# Side-chain swaps in a nanobody against an HrpB C-terminal domain protein

The target is an ATP-dependent RNA helicase HrpB C-terminal domain-containing protein from Actinomycetota.

Target sequence: MQSVLGWDKSSQVDRLAPRSFQPPKGRPAEINYADPTVPTISVRVQHLFGVAKHPCVLDGRVPLRIQLLSPADRPIQVTADLPGFWSGSWADVRKDMAGRYPKHDWPVNPNA

Starting nanobody, numbered sequentially along the chain: QVQLVESGGGSVQAGGSLRLSCAASGYTLSNHLVAWFRQAPGKGDERVAVILIAASITNYADSVKGRFTISQDNAKNTVYLQMNSLKPEDTALYYCASIKLYPGGRKPVNWGQGTQVTVSS

In silico complex, binder last:
Amino acid sequence: MQSVLGWDKSSQVDRLAPRSFQPPKGRPAEINYADPTVPTISVRVQHLFGVAKHPCVLDGRVPLRIQLLSPADRPIQVTADLPGFWSGSWADVRKDMAGRYPKHDWPVNPNA
Amino acid sequence: QVQLVESGGGSVQAGGSLRLSCAASGYTLSNHLVAWFRQAPGKGDERVAVILIAASITNYADSVKGRFTISQDNAKNTVYLQMNSLKPEDTALYYCASIKLYPGGRKPVNWGQGTQVTVSS
């Protein structure tokens, strides 16, 4: 029988400093801890539709810095405030993405 | 040989205070998270306090908030847990752990052996 205490300790650590973030759509995004005060992920923006709370590590104390990507994995914008991005810059980013990637869906309100 | 060693445990009456130490040897605490866990008989591990060494960012379990303080002394390569207003339910084996953070993720944890804290009524 495996040590139940060892497994519980390991899962506590994984919740505190996870290796990856799972967006609602797409593959898990690896968290880059090169600067542990600014852990970073890169995610296609359409894979984050529906995310209303900004993802964090360290029990909610450290927000992930998100490099938002186009469907072709080109950088769009960096944010540590995803709700602020949806309510602010998204309107302009949506128009640009719709022009460049017309076959994708670009909702006016991605959290609806 | 890398080691993480706890000290400062013991017996104390309810309402008392203890200071636990978590000293690293064979490596320097730098881009690490350091966490204190406790294990009471018949219960799973509870994470009671954590500090991100690089930025001195801390967090606490609700059960200890306002009573316990985690801190660091970089010159001594040591993390402390100051425990005030101790209650019998704080009785547990207290462990520390250090977690090195890397550009591509994180590495496995260095664990201490633990130090016993017993709080009597």

Every structure here, and every gain, loss or tie, comes from computation rather than measurement.

Step 1. Ala54→Ser, in the binder's CDR2, leaves predicted binding about the same. The alanine only grazes target Thr37, and the serine finds no lasting partner for its hydroxyl. Binder residues Leu52 and Ala55 also slip off Thr37, apparently at little cost. The starting design remains the running best.

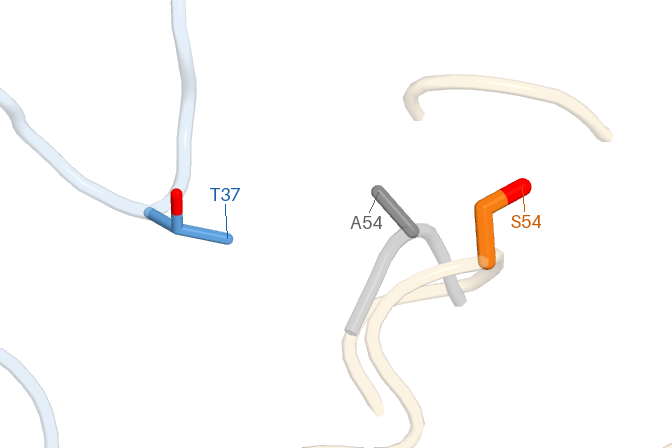
Ala54→Ser beside target Thr37, with the old side chain gray, the new one orange and target residues blue, as in all the close-ups. Each close-up shows one of several predicted models, with close polar atoms joined by dashes; the text goes by what most predictions agree on, which may be fewer bonds.

Step 2. Tyr102→Ile with Arg106→Ser, both in CDR3, is predicted to be harmless but no help. Binder position 102 stays at the fringe of target Tyr33. Serine gives up the arginine's salt bridge to target Asp14 and its hydrogen bond to the Ala17 backbone. The binder's Lys107 takes over the bond to Ala17, which may offset the loss. Neither swap is kept.

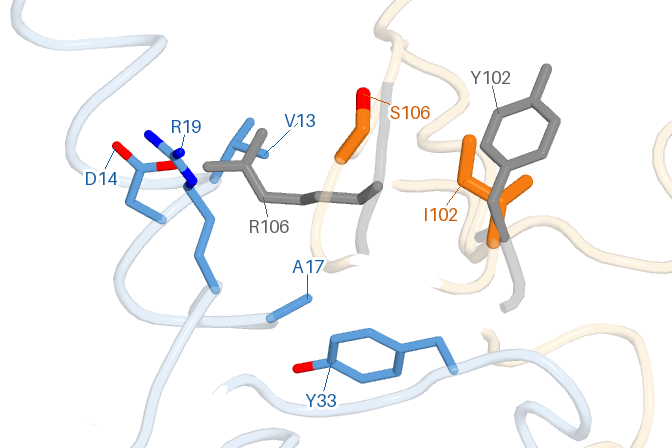
Arg106→Ser and Tyr102→Ile, with target Val13, Asp14, Ala17, Arg19 and Tyr33.

Step 3. Ala55→Lys, in CDR2, ranks worse than the running best. Both side chains rest against target Thr37, so the contacts do not explain the drop. One possibility is that a long, charged side chain is costly to accommodate here without an acidic partner. Alanine stays.

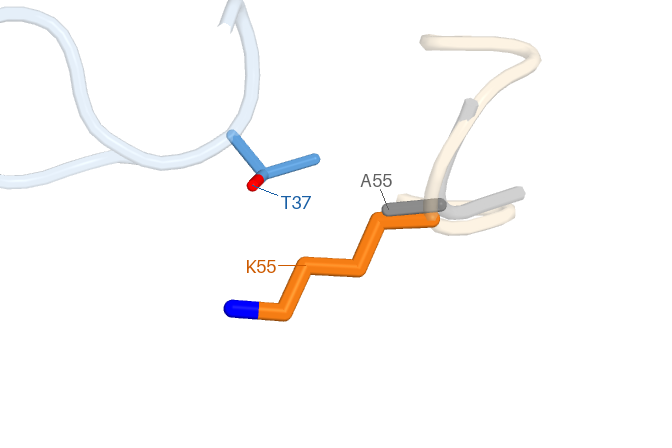
Ala55→Lys next to target Thr37.

Step 4. Pro103→Leu with Val109→Trp, in CDR3, is computed to be unfavorable. In the running best, the proline touches target Ala34 and the valine touches target Val13. The variant cannot be placed reliably on the target, so its contacts are unknown. Lost loop rigidity or added bulk could be responsible, and both swaps are dropped.

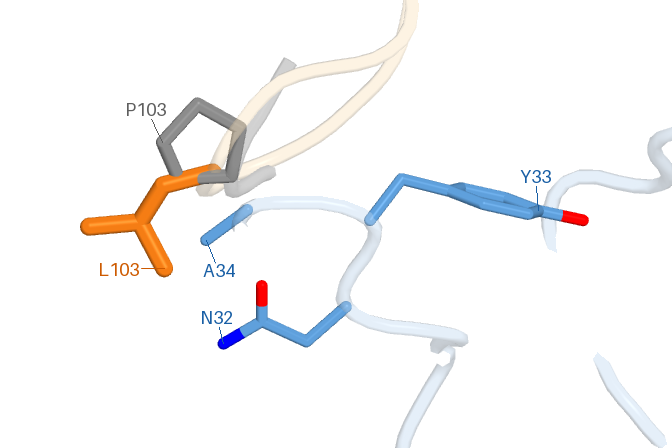
Pro103→Leu, with target Asn32, Tyr33 and Ala34.

Step 5. With Leu33→Ile, in CDR1, the modelled interaction gets stronger. Both isomers lie against target Leu16 and Leu58, a greasy patch suited to an aliphatic side chain. Binder Arg47 also rearranges its hydrogen bonding to target Gln12. The contact partners leave the gain unexplained, though branching closer to the backbone may give a snugger fit. This design becomes the running best.

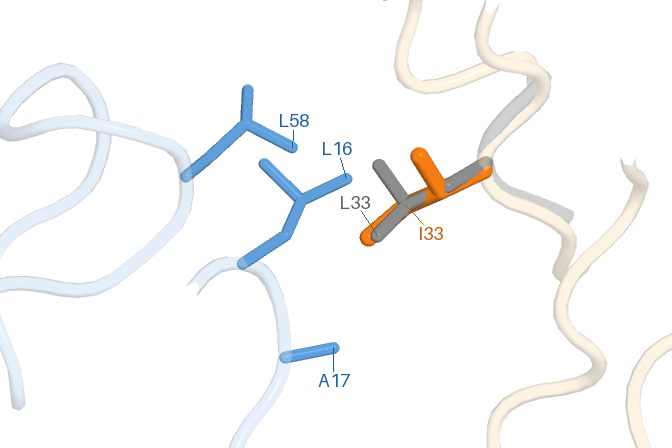
Leu33→Ile, with target Leu16, Ala17 and Leu58.

Step 6. Val50→Tyr with Leu52→Tyr, in CDR2, makes predicted binding weaker. Binder Tyr50 keeps the valine's contacts with target Leu16 and Leu58 and adds a hydrogen bond to Asp59. Binder Tyr52 bonds to the backbone of target Pro36 and reaches Leu58, but leaves Thr37. Meanwhile, binder Arg47 loses its bond to the target's Gln12 backbone. The rings may displace more than their new bonds repay, and neither is kept.

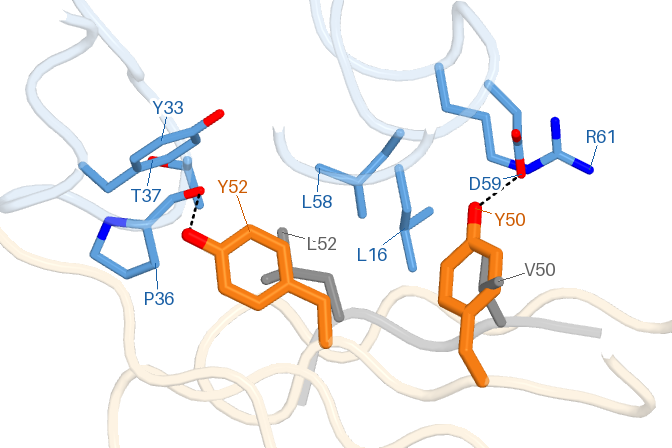
Val50→Tyr and Leu52→Tyr, with target Leu16, Tyr33, Pro36, Thr37, Leu58, Asp59 and Arg61.

Step 7. Ile57→Tyr with Asn59→His, also in CDR2, ranks far worse. The isoleucine nestles among target Leu58, Arg61 and Val62, whereas tyrosine retains only Val62. Histidine still touches target Asp59 and Arg61 but lacks the asparagine's hydrogen bond to Asp59. Either loss could matter, and the running best is unchanged.

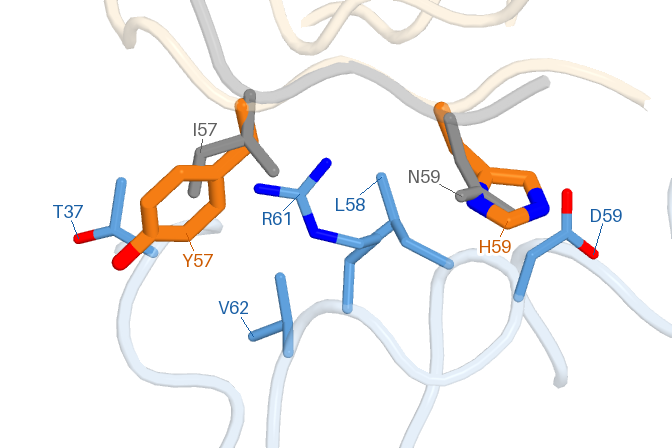
Ile57→Tyr and Asn59→His, with target Thr37, Leu58, Asp59, Arg61 and Val62.

Step 8. Ile99→Lys with Pro103→Gly, in CDR3, is predicted to be harmful. Lysine keeps the contact with target Val13 and adds a salt bridge to Asp14, while glycine lets go of target Ala34. Farther away, binder Asp45 loses its backbone hydrogen bonds to target Asp8 and Gln12. The new charge pair seems not to compensate for a looser loop or a shifted framework, so both swaps are discarded.

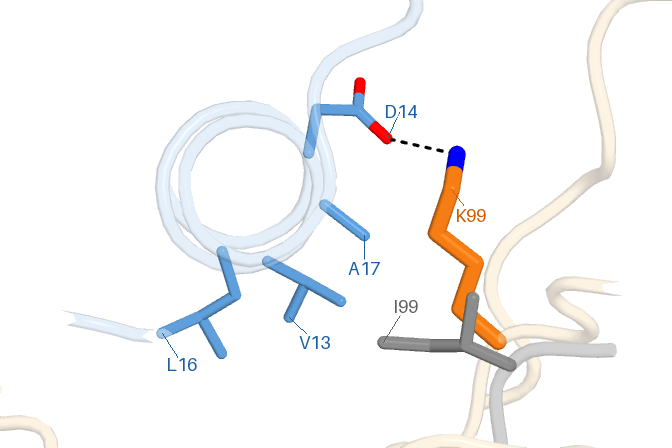
Ile99→Lys, with target Val13, Asp14, Leu16 and Ala17.

Step 9. Asn59→Gly, in CDR2, weakens the modelled interaction. Removing the side chain removes the hydrogen bond to target Asp59 and most of the contact with Arg61. Because this swap comes alone, it suggests that the asparagine's short amide is useful between these charged residues. The binder keeps Asn59.

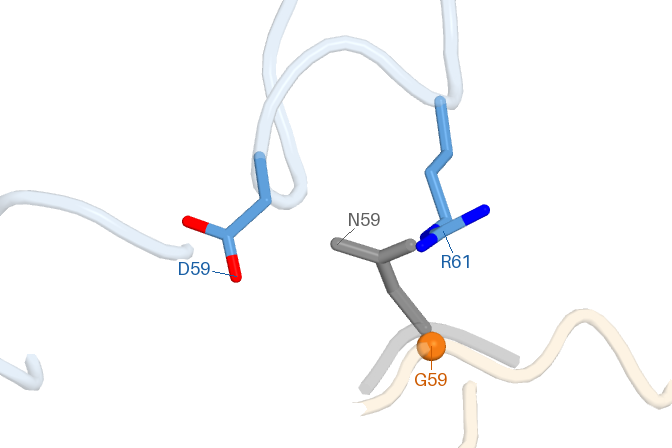
Asn59→Gly, with target Asp59 and Arg61.

Step 10. Ile33→Thr in CDR1 with Leu52→Ile in CDR2 is computed to be strongly unfavorable. Threonine, smaller and more polar than isoleucine, only brushes target Leu16 and no longer reaches Leu58. Binder Ile52 settles on Leu58 in place of target Pro36 and Thr37. Poorer coverage of the hydrophobic patch is a plausible cause, though the swaps cannot be judged separately. Neither is carried forward.

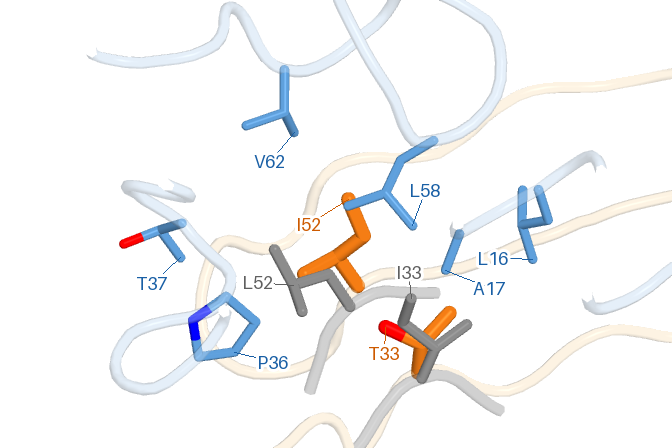
Ile33→Thr and Leu52→Ile, with target Leu16, Ala17, Pro36, Thr37, Leu58 and Val62.

Step 11. Leu52→Tyr in CDR2 with Pro103→Ser in CDR3 ranks worse. The tyrosine trades target Pro36 and Thr37 for Leu58, which binder Ile57 now ceases to touch. Serine only skims target Asn32 to Ala34, where proline sits firmly against Ala34. Framework hydrogen bonds to target Asp8 and Gln12 are lost too, hinting at a wider disturbance. The running best stands.

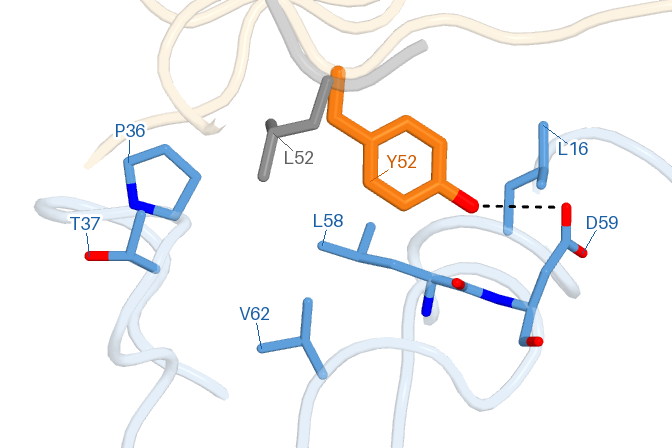
Leu52→Tyr, with target Leu16, Pro36, Thr37, Leu58, Asp59 and Val62.

Step 12. Tyr102→Leu with Gly104→Asn, in CDR3, is predicted to be helpful. Neither new side chain makes much contact: leucine loses the tyrosine's backbone hydrogen bond with target Tyr33, and asparagine hovers near target Arg19, Glu30 and Ile31. Binder Lys107, however, gains contact with target Val13 and Asp14. The benefit may therefore be indirect, through the way the loop settles. Both swaps join the running best.

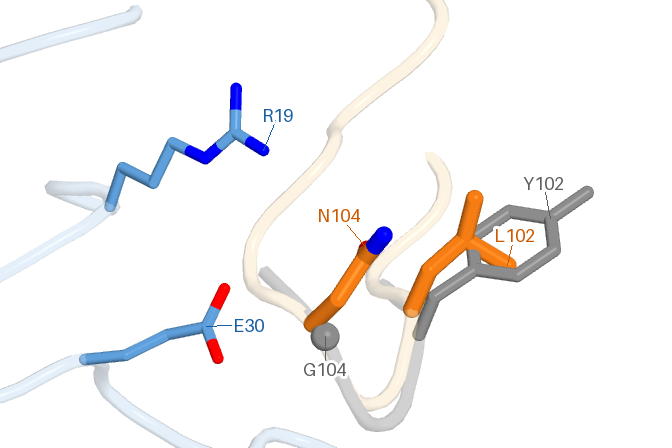
Tyr102→Leu and Gly104→Asn, with target Arg19 and Glu30.

Step 13. After Ile33→Phe, in CDR1, predicted binding is much weaker. The ring keeps target Leu16 and Leu58 and adds Ala17. In CDR3, binder Lys107 leaves target Val13 and Asp14, while Arg106 engages Asp14 and Ala17. The contacts alone hardly account for so large a drop, but the ring may be too big for the space and push on the loop. Isoleucine stays.

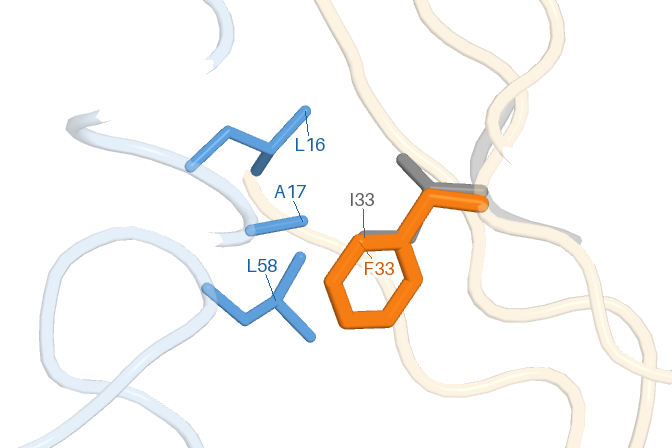
Ile33→Phe, with target Leu16, Ala17 and Leu58.

Step 14. Leu101→Gly with Lys107→Arg, in CDR3, is computed to be favorable. Glycine gives up the leucine's packing against target Tyr33 and Pro36. Arginine keeps the lysine's salt bridge to target Asp14, hydrogen-bonds to the Ala17 backbone and lies against Tyr33 and Arg19, despite sharing Arg19's charge. Its broad guanidinium group can serve several partners, and glycine may give the loop room to approach. The pair shares the credit and enters the running best.

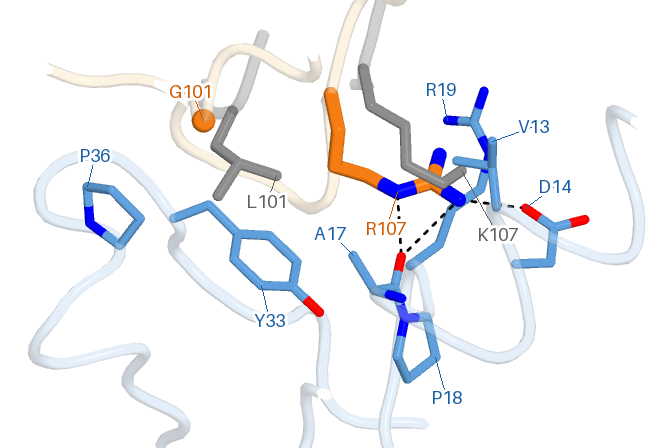
Leu101→Gly and Lys107→Arg, with target Val13, Asp14, Ala17, Pro18, Arg19, Tyr33 and Pro36.

Step 15. With Gly101→Glu and Asn104→Asp, in CDR3, the modelled interaction gets far weaker. Glutamate hydrogen-bonds to the backbone of target Tyr33, but aspartate drifts from the Glu30 region, perhaps repelled. The running best has backbone-to-backbone bonds from binder Leu102 to target Tyr33 and from binder Gly105 to target Ile31. These vanish, along with binder Pro103's contact with target Ala34, suggesting that the loop peels away. Both swaps are dropped.

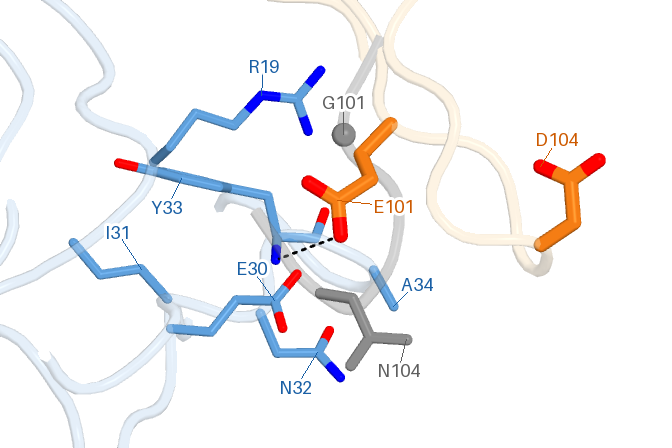
Gly101→Glu and Asn104→Asp, with target Arg19, Glu30, Ile31, Asn32, Tyr33 and Ala34.

Step 16. Gly101→Ser with Leu102→Phe, in CDR3, ranks much worse. Serine makes closer contact than glycine, reaching target Tyr33 and Pro36, and phenylalanine preserves the backbone bond to Tyr33. No lost contact explains the result. The loop may now need a backbone shape that glycine adopts most easily, though the phenylalanine could also be responsible. Neither swap is kept.

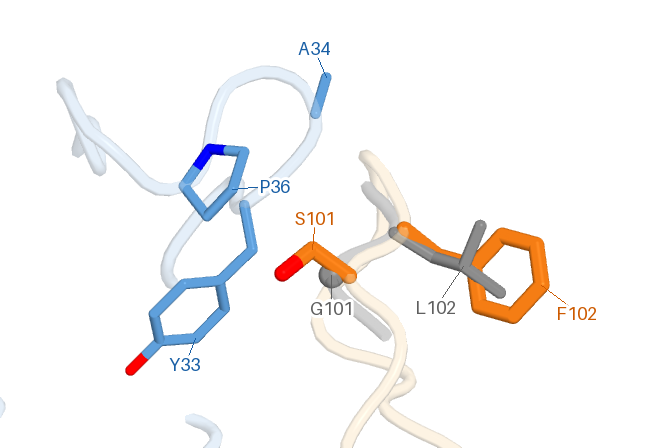
Gly101→Ser and Leu102→Phe, with target Tyr33, Ala34 and Pro36.

Step 17. Gly101→Pro, in CDR3, is predicted to be very harmful. Proline presses against target Ala17 and Tyr33, where glycine makes little contact. Yet binder Asp45 and Arg47 lose backbone hydrogen bonding at target Asp8 and Gln12. This lone swap supports the idea that the loop needs freedom or space here, and that a rigid ring shifts the whole binder. Glycine remains.

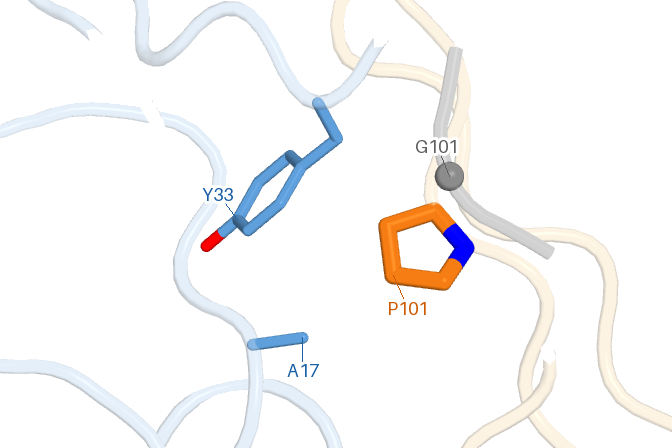
Gly101→Pro, with target Ala17 and Tyr33.

Step 18. Ala55→Phe, in CDR2, makes predicted binding far weaker. Alanine touches target Thr37, but the phenylalanine has no stable contact with the target, and a new contact between binder Ile33 and target Pro36 does not rescue it. Together with the lysine in step 3, this suggests that large side chains suit the position poorly. The swap is rejected.

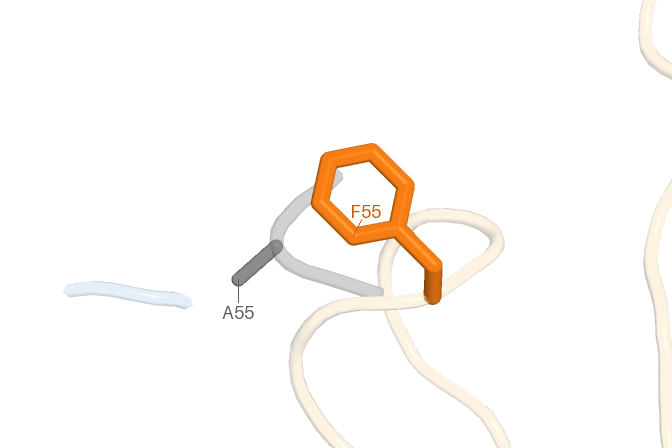
Ala55→Phe, with the old binder laid onto the new pose and no target residue near enough to draw.

Step 19. Ile57→Tyr in CDR2 with Arg107→Val in CDR3 is computed to be highly unfavorable. Tyrosine again holds only target Val62, losing Arg61, and binder Asn59 loses its hydrogen bond to target Asp59. Valine touches target Tyr33 but, short and uncharged, cannot reproduce the arginine's bonds to Asp14 and Ala17. Both sites probably suffer, and the running best is unchanged.

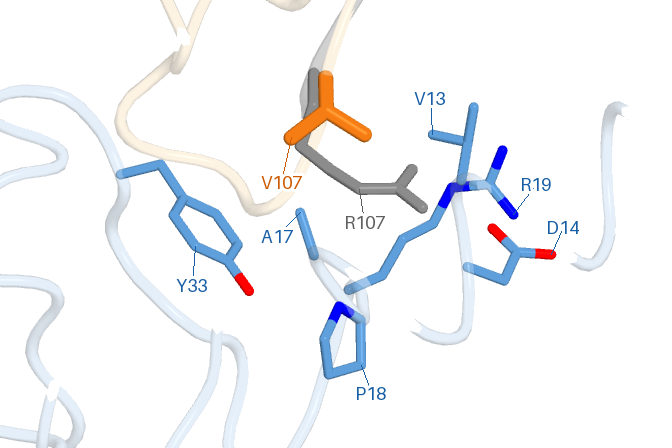
Arg107→Val, with target Val13, Asp14, Ala17, Pro18, Arg19 and Tyr33.

The best design overall is that of step 14, which carries Leu33→Ile, Leu101→Gly, Tyr102→Leu, Gly104→Asn and Lys107→Arg. It ranks far better than the start, and its interface is predicted with confidence.

Final nanobody: QVQLVESGGGSVQAGGSLRLSCAASGYTLSNHIVAWFRQAPGKGDERVAVILIAASITNYADSVKGRFTISQDNAKNTVYLQMNSLKPEDTALYYCASIKGLPNGRRPVNWGQGTQVTVSS

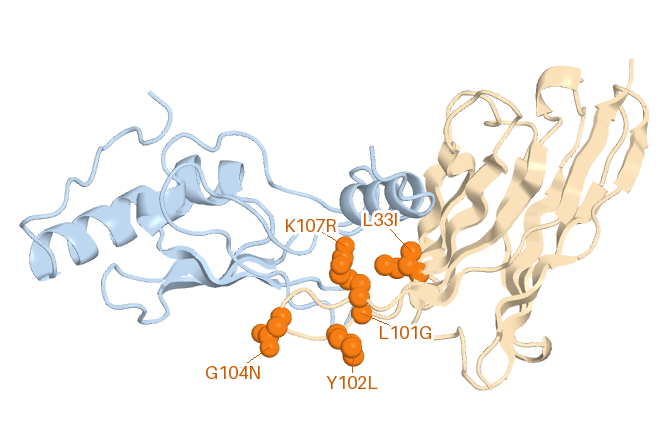
The whole final complex, with the target pale blue, the binder pale orange and the side chains that differ from the start as orange spheres.

Against this target, the predictions favor medium-sized aliphatic side chains over the hydrophobic surface around its Leu16, Leu58 and Val62. The binder supplies Ile33, Val50, Leu52 and Ile57, and every variant with an aromatic ring at one of these positions ranks worse, although only position 33 is tested alone. Nearby, they favor a small residue at binder position 55, facing target Thr37, and the hydrogen-bonding Asn59, facing target Asp59.

In CDR3, the predictions favor a loop whose backbone pairs with target Ile31 and Tyr33, with glycine at binder position 101, proline at 103 and an arginine at 107 that reaches target Asp14 and Ala17. Most of this evidence comes from paired swaps. Binder Ile99, Val109 and Trp111 cover target Val13, while framework residues Asp45 and Arg47 hydrogen-bond to target Asp8 and Gln12, and Arg47 forms a salt bridge with target Asp59.

The predictions argue against bulk at binder positions 33 and 55, against replacing Gly101 in the final loop and, less certainly, against added acids in that loop. They also give little reward to a new hydrogen bond or salt bridge that comes at the expense of these existing anchors.